# Mutating a nanobody against a bacterial luciferase-like domain-containing protein

The target is a luciferase-like domain-containing protein from bacteria: MEQLGKTTRPIGIHSPGFVATTDAEAQETLWPHYQTMFGRLGRERGWLPTTKDRYLEEIHHGSLYVGSPETVAKKIATTMRDLKIQRFDMKYSTGPVPHQALLTCIQLYGEKVIPMVHELLKA

The starting nanobody, numbered sequentially along its chain, is: QVQLVESGGGLVQAGGSLRLSCAASGRTFSKLEMGWFRQAPGKERESVAAISSGGGSAHYADSVKGRFTISRDNSKNTVYLQMNSLKPEDTAVYYCAAIDFIDYDPDGLHFYWGQGTQVTVSS

Co-folded model of the target and the binder:
Amino acid sequence: MEQLGKTTRPIGIHSPGFVATTDAEAQETLWPHYQTMFGRLGRERGWLPTTKDRYLEEIHHGSLYVGSPETVAKKIATTMRDLKIQRFDMKYSTGPVPHQALLTCIQLYGEKVIPMVHELLKA
Amino acid sequence: QVQLVESGGGLVQAGGSLRLSCAASGRTFSKLEMGWFRQAPGKERESVAAISSGGGSAHYADSVKGRFTISRDNSKNTVYLQMNSLKPEDTAVYYCAAIDFIDYDPDGLHFYWGQGTQVTVSS
């Protein structure tokens, strides 16, 4: 059987992200935990050093969905249109991020980001 | 999901140049951090160069700094390694590699590898 099965359900992705009230707050809150997680894993596999410039570039142009609800929703919608995917799941870790920041992120994602993405994709 | 195919390897005299290309398949190329690794006979695979998803950040092994340049063209799903001032010690199989957070990965990082292209530098 050829790869027909890979299109029998919605095509989606699962990408790391973090949502806070503002872009700056989200970026500052996640940075030390991103550095710890990716710094260790990247070094073990011989990859790029984890720098603030690399982090910000991955937020602006890459696979990190970090920011205010509006910023994150716009990036998700753009990604879904550009890549022609039907489902997006945010991967937010419970380990390296303070619990209150994680709870706030989950609330903003469900209450603001998801509805906003749906509205943006209707356009 | 990502498939990587290297090209441009071959035999070259010391002091010469080669340009390696890596064609990527899959809809997520513009979200991937890309890199080049190499493996000489009897040695461990080593990192040569890496580039961020948007092309704004690059990192090089000390042994190739000033001689090699990594670049990417996201419109062509291609990453390049320009190798100048080649030395016999650059002889190796060169591998294109990608790191991906967009696909499902229980460990949070997934690496894709090409099959490699041989570069041989004669004295």
């Amino acid at each position: 059987m050829e790869q027909l099965g890979k299109t029998t359900r919605p095509i989606g992705i699962h990408s790391p992200g973090f949502v806070a009230t503002t872009d700056a707050e989200a970026q500052e809150t996640l940075w030390p935990h991103y550095q710890t997680m990716f710094g260790r894993l990247g070094r073990e596999r011989g990859w790029l050093p984890t720098t603030k410039d690399r982090y910000l570039e991955e937020i602006h142009h890459g696979s990190l969905y970090v920011g205010s609800p509006e910023t994150v929703a716009k990036k998700i919608a753009t990604t879904m249109r550009d890549l022609k995917i039907q489902r997006f799941d945010m991967k937010y870790s419970t380990g390296p991020v303070p619990h209150q920041a994680l709870l706030t992120c989950i609330q903003l994602y469900g209450e603001k980001v998801i509805p906003m993405v749906h509205e943006l994709l209707k356009a | 999901q990502v498939q990587l195919v290297e090209s441009g390897g071959g035999l070259v005299q010391a002091g010469g140049s080669l340009r390696l290309s890596c064609a990527a398949s899959g809809r997520t190329f513009s979200k991937l951090e890309m890199g080049w690794f190499r493996q000489a006979p009897g040695k461990e695979r080593e990192s040569v160069a890496a580039i961020s998803s948007g092309g704004g950040s690059a990192h090089y092994a000390d042994s190739v700094k000033g001689r090699f340049t990594i670049s990417r063209d996201n419109s062509k799903n291609t990453v390049y390694l320009q190798m100048n001032s080649l030395k016999p010690e650059d002889t190796a199989v060169y591998y294109c590699a990608a790191i991906d957070f967009i696909d499902y990965d229980p460990d949070g990082l997934h690496f894709y590898w090409g099959q490699g292209t041989q570069v041989t530098v004669s004295s």

All structures and effects described here come from computational prediction, not measurement.

## G54D+L109F

In the starting binder, the first reference, the backbone of G54 in CDR2 hydrogen-bonds to target E57, and L109 in CDR3 rests against target L41. Is predicted binding better after G54D+L109F, or not?

It is far worse, and the variant has no reliable placement on the target. Aspartate may repel E57, or phenylalanine may crowd L41, but their effects cannot be separated.

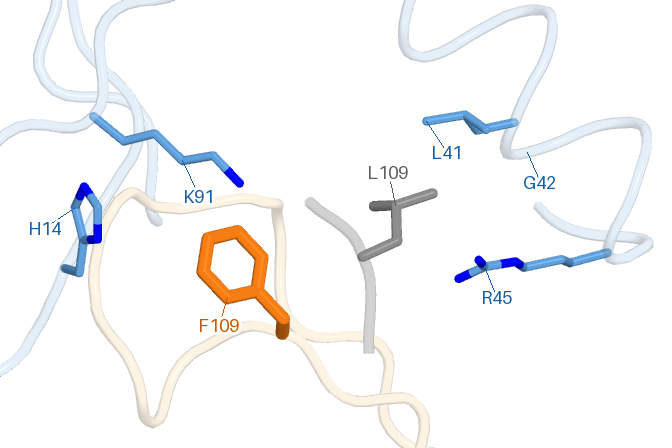
L109F is overlaid on the reference pose, with the old side chain gray, the new one orange and target residues, including L41 and R45, blue. Only one of the repeated predictions is pictured each time, with dashes for its possible hydrogen bonds; the text follows the consensus of the predictions, so the two can differ.

## S52G

Binder S52 in CDR2 hydrogen-bonds to target E57. Does S52G reduce predicted binding?

No, it increases it, and this variant becomes the reference. Glycine only grazes target E57 and E58, while binder framework residues F37 and S47 gain contacts with target G46 and L48, respectively. Removing the side chain may let the binder settle more comfortably.

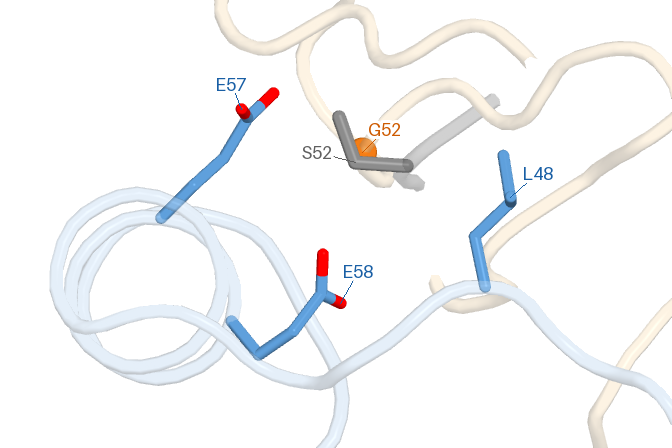
S52G is shown beside target L48, E57 and E58.

## Y104F+F111I

In the binder's CDR3, Y104 skims target H14, F38 and K91, while F111 lies against target R45 and W47. Does Y104F+F111I make the modelled association less stable?

No, it becomes more stable, and both mutations join S52G in the reference. I111 keeps the same partners, and F104 nestles among target P16, L30, M37, K91, Y92 and T94. Losing the hydroxyl may suit this largely nonpolar pocket, though neither mutation is tested alone.

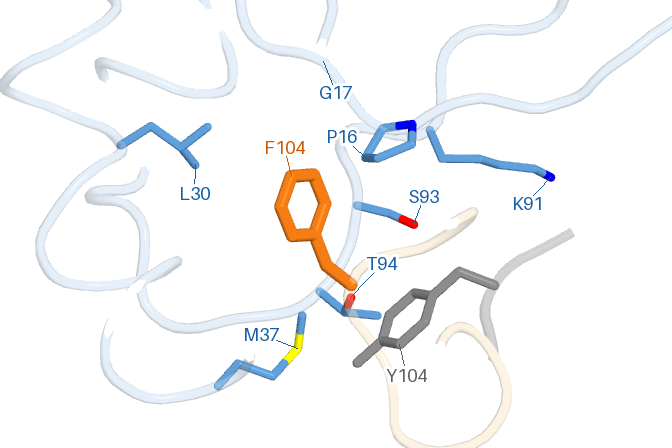
Y104F is shown near target P16, L30, M37 and K91, with the old binder overlaid on the new pose.

## F101P+I102L

Binder F101 in CDR3 contacts target P16, Y34, M37, F38 and L64; its neighbor I102 only brushes target H14, S15, P16 and K91. Could F101P+I102L cost the binder some of its grip?

Yes, the predicted grip loosens sharply. L102 reaches target I13, H14 and S15, but P101 hardly meets the target. Proline probably leaves the ring's space unfilled and constrains the loop.

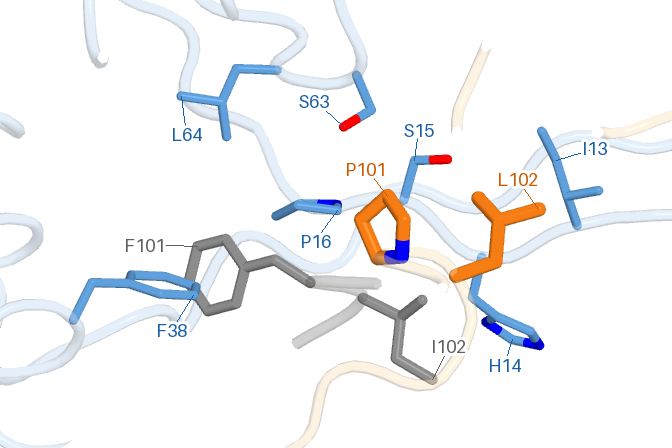
F101P+I102L is shown with target I13, H14, S15, P16 and F38.

## S53R+I99W

Binder S53 in CDR2 hydrogen-bonds to target E58 and the backbone of G62, while I99 in CDR3 leans on target F38 and W47. Is predicted binding better after S53R+I99W, or not?

It is much worse, and no dependable binding arrangement emerges. Both replacements are bulkier, so crowding at either site is plausible.

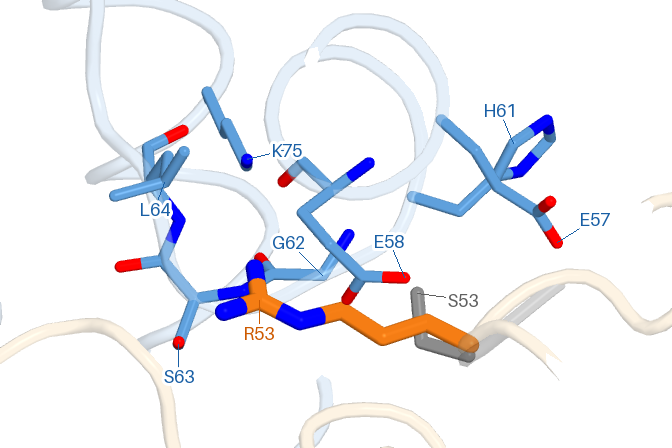
S53R is overlaid on the reference pose near target E58, H61 and G62.

## S53A

Alanine removes the hydroxyl from binder S53, the hydrogen-bond partner of target E58 and G62. Does S53A reduce predicted binding?

Yes, it reduces it, so the reference keeps serine. A53 retains only its backbone bond to E58, and binder S57 loses a hydrogen bond to target E57. The lost polar contacts seem to go uncompensated here.

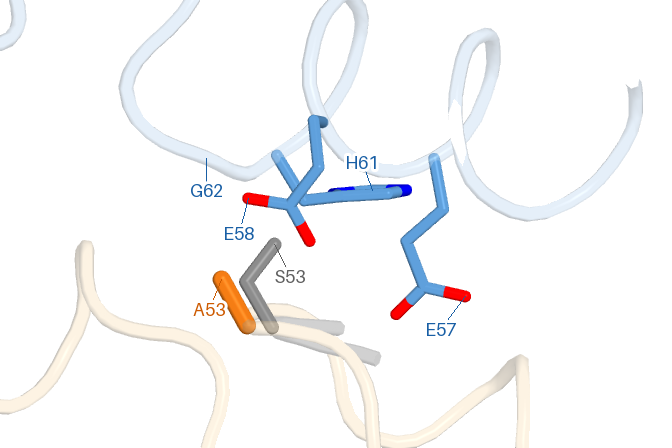
S53A is shown with target E57, E58, H61 and G62.

## G56P+I102R

The backbone of binder G56 in CDR2 hydrogen-bonds to target E57, and binder I102 sits loosely by the target's H14–P16 strand. Does G56P+I102R make the modelled association less stable?

Yes, far less stable. P56 loses the bond, R102 lies against target H14, and binder R27 loses its hold on target I11, L83 and K84. Proline's lack of an amide hydrogen could explain the missing E57 bond, though arginine may also contribute to the decline.

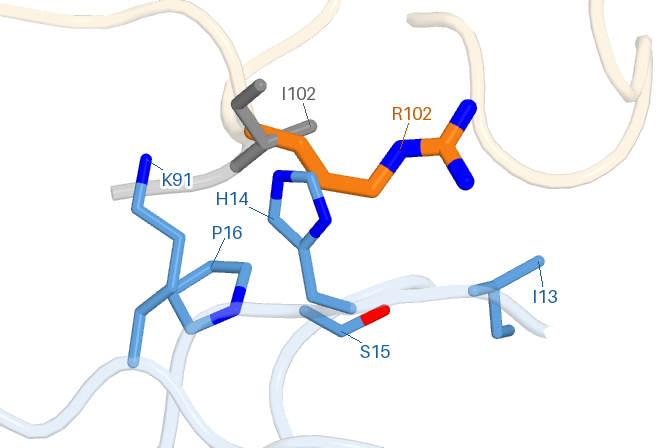
I102R is shown beside target H14, S15, P16 and K91.

## R27L

Binder R27 in CDR1 touches target I11 and hydrogen-bonds to the backbone of target L83 and K84. Could R27L cost the binder some of its grip?

Yes, the predicted grip loosens. L27 makes only glancing contact with L83. The likely reason is that leucine lacks both arginine's reach and its side-chain hydrogen-bond donors.

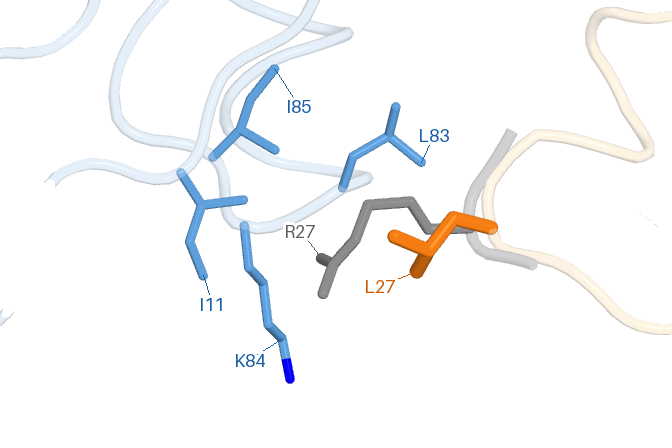
R27L is shown with target I11, L83, K84 and I85.

## F101L+P106E

In CDR3, binder F101 occupies the patch around target Y34 and F38, while P106 lightly touches target L41 and R45. Is predicted binding better after F101L+P106E, or not?

It is worse. L101 keeps only target P16 and F38, E106 finds no lasting partner, and binder F104 loses target P16 and L30. Leucine may fill the patch less well, and replacing proline may slacken the loop.

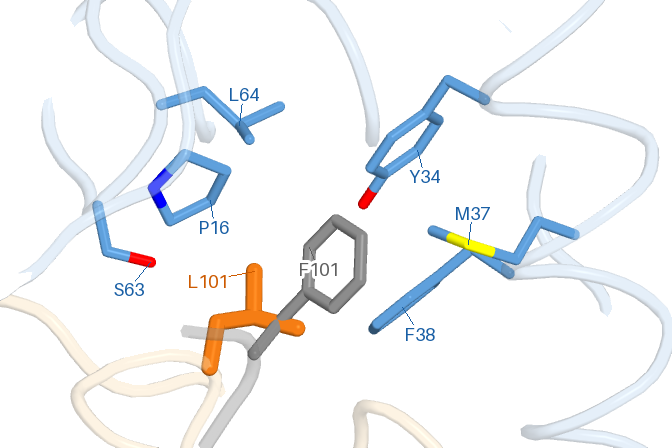
F101L is shown among target P16, Y34, M37, F38 and L64.

## G52Y

Binder G52 lies at the fringe of contact with target E57 and E58. Does G52Y reduce predicted binding?

Yes, drastically, leaving no convincing model of the complex. Since glycine also outperforms serine here, there is probably little room for a side chain.

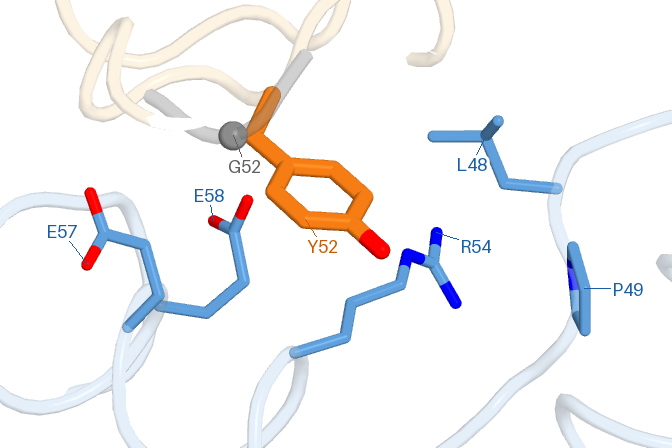
G52Y is shown near target L48, R54, E57 and E58.

## I99L+F104Y

Binder I99 contacts target F38 and W47, and binder F104 fills the pocket around target L30, M37 and K91. Does I99L+F104Y make the modelled association less stable?

No, stability is about the same, and the reference stands. L99 adds target L41 to its partners, while Y104 keeps only K91. The mutations may offset each other, or the pocket contacts of F104 may matter less than they appear to.

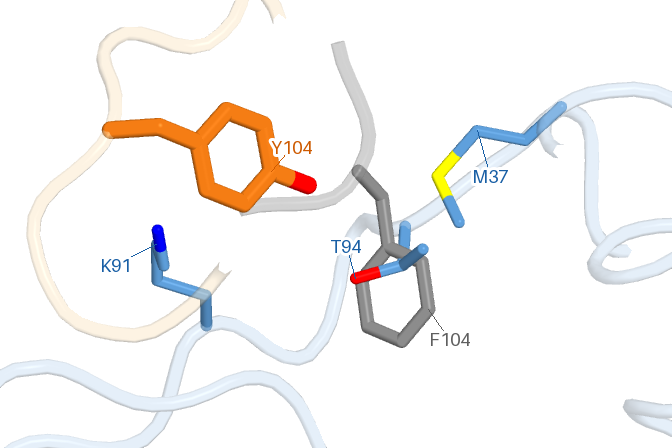
F104Y is shown with target M37, K91 and T94, with the old binder overlaid on the new pose.

## G56Y+A97Y

Binder G56 bonds through its backbone to target E57, and A97 at the base of CDR3 touches target W47. Could G56Y+A97Y cost the binder some of its grip?

Yes, the computed grip weakens. Y56 keeps the bond and rests on target E57 and H61, and Y97 still meets W47. However, binder R27, K31 and I99 lose contacts with target K84, T79 and F38, respectively, suggesting that the added bulk shifts the binder.

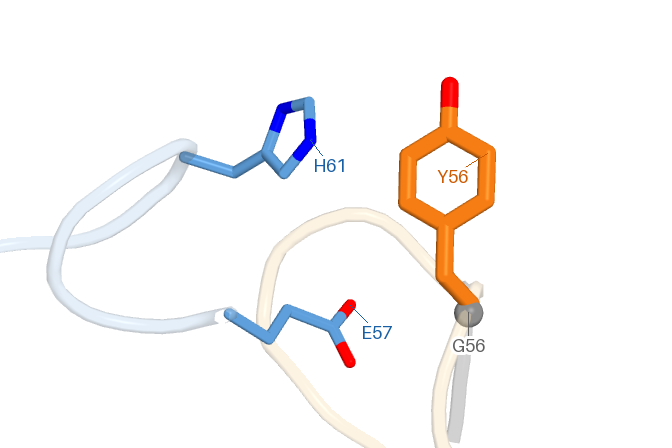
G56Y is shown beside target E57 and H61.

## G56N

Asparagine adds a polar side chain at binder G56, whose backbone bonds to target E57. Is predicted binding better after G56N, or not?

It is essentially unchanged, and the reference keeps glycine. N56 preserves the bond, lies against E57 and hydrogen-bonds to target H61. The new bond may merely repay the cost of displacing water.

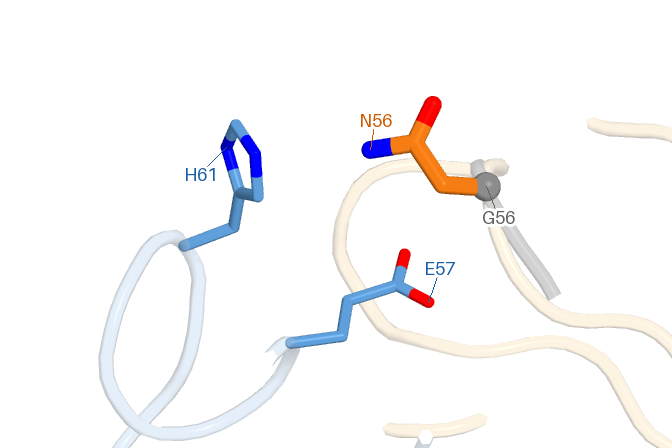
G56N is shown with target E57 and H61.

## I102L

Binder I102 has only light contact with target H14, S15, P16 and K91. Does I102L alone reduce predicted binding?

Yes, it does. L102 gains target I13, but binder F101 loses target Y34 and L64, and binder I99 loses target F38. Isoleucine's branching near the backbone may help hold CDR3 in shape.

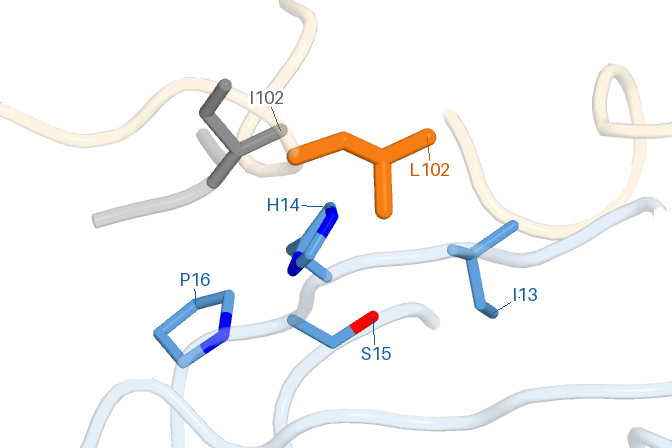
I102L is shown alongside target I13, H14, S15 and P16.

## G35I+S57N

Binder G35 in CDR1 just reaches target W47, and S57 in CDR2 hydrogen-bonds to target E57 through both backbone and side chain. Does G35I+S57N make the modelled association less stable?

Yes, much less stable, with no trustworthy placement to supply contacts. Isoleucine might crowd W47, or asparagine might disturb the bonds to E57.

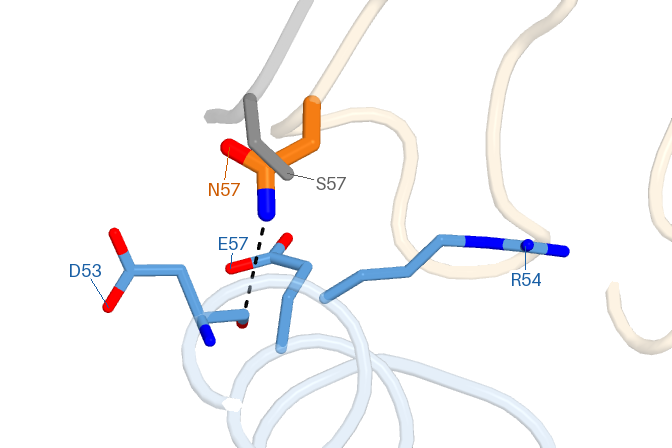
S57N is shown near target D53, R54 and E57.

## G54N+F104W

Binder G54 makes a backbone hydrogen bond to target E57, while binder F104 sits among target P16, M37 and K91. Could G54N+F104W cost the binder some of its grip?

Yes, the predicted grip loosens greatly, and the binder's position becomes uncertain. Both variants that replace G54 fare badly, hinting that the turn needs glycine, but each carries another mutation, and tryptophan may simply overfill its pocket.

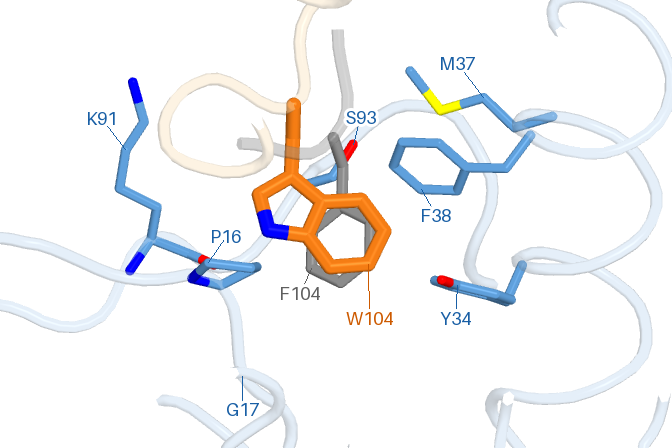
F104W is shown among target P16, Y34, M37, F38 and K91.

## S53A+F101R

Binder S53 hydrogen-bonds to target E58 and G62, and binder F101 contacts target P16, Y34, M37, F38 and L64. Is predicted binding better after S53A+F101R, or not?

Better, yes, and the pair enters the reference. A53 rests on target H61. R101 lies against Y34 and F38, hydrogen-bonds to Y34 and forms a salt bridge with E58, despite the nearby positive charge of target R54. Because S53A alone is unfavorable, the gain points to arginine, which may take over from serine as a partner for E58. Whether it needs alanine at 53 is untested.

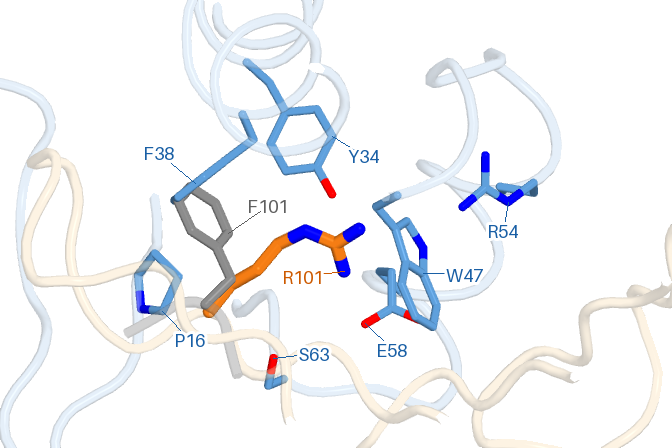
F101R is shown with target Y34, F38, R54 and E58.

## S52G+S53A+F101R+Y104F+F111I

The best design carries these mutations and is predicted to bind far better than the starting nanobody, with a confidently modelled interface.

Its sequence is: QVQLVESGGGLVQAGGSLRLSCAASGRTFSKLEMGWFRQAPGKERESVAAIGAGGGSAHYADSVKGRFTISRDNSKNTVYLQMNSLKPEDTAVYYCAAIDRIDFDPDGLHIYWGQGTQVTVSS

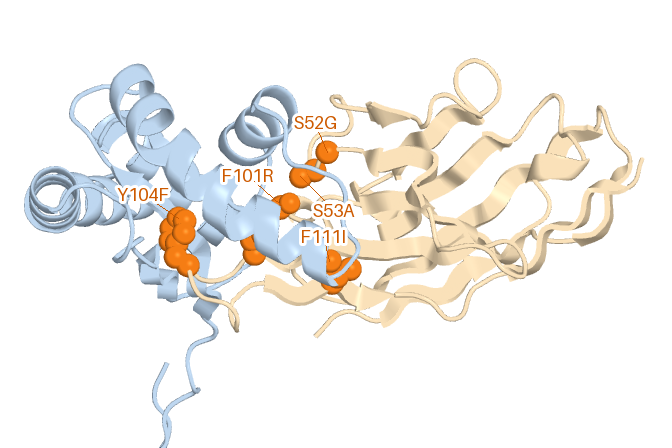
The final complex shows the target in pale blue, the binder in pale orange and the side chains that differ from the start as orange spheres.

What does this target want from a binder?

In CDR3, the predictions favor arginine at 101, tested together with alanine at 53. Its long side chain can both lie against the target's aromatic Y34 and F38 and reach acidic E58. Nonpolar residues surround it: binder A97, I99 and I111 meet target W47, and L109 meets target F38 and L41. Isoleucine is preferred to leucine at 102. Binder F104 and I111 are favored as a pair, although tyrosine at 104 is tolerated alongside L99.

In CDR1, the predictions favor arginine over leucine at 27, where it bonds to the target backbone at L83. Binder E33 forms a salt bridge with target R54, though no variant tests it. In CDR2, facing target E57 and E58, they favor small residues, especially glycine at 52, while position 56 accepts asparagine.

The clearest thing to avoid is bulk at binder position 52. Proline at 56 or 101, replacement of G54, and larger residues at 35, 53, 97, 99 or 109 are also suspect, as is tryptophan at 104, but the predictions against them all come from paired mutations.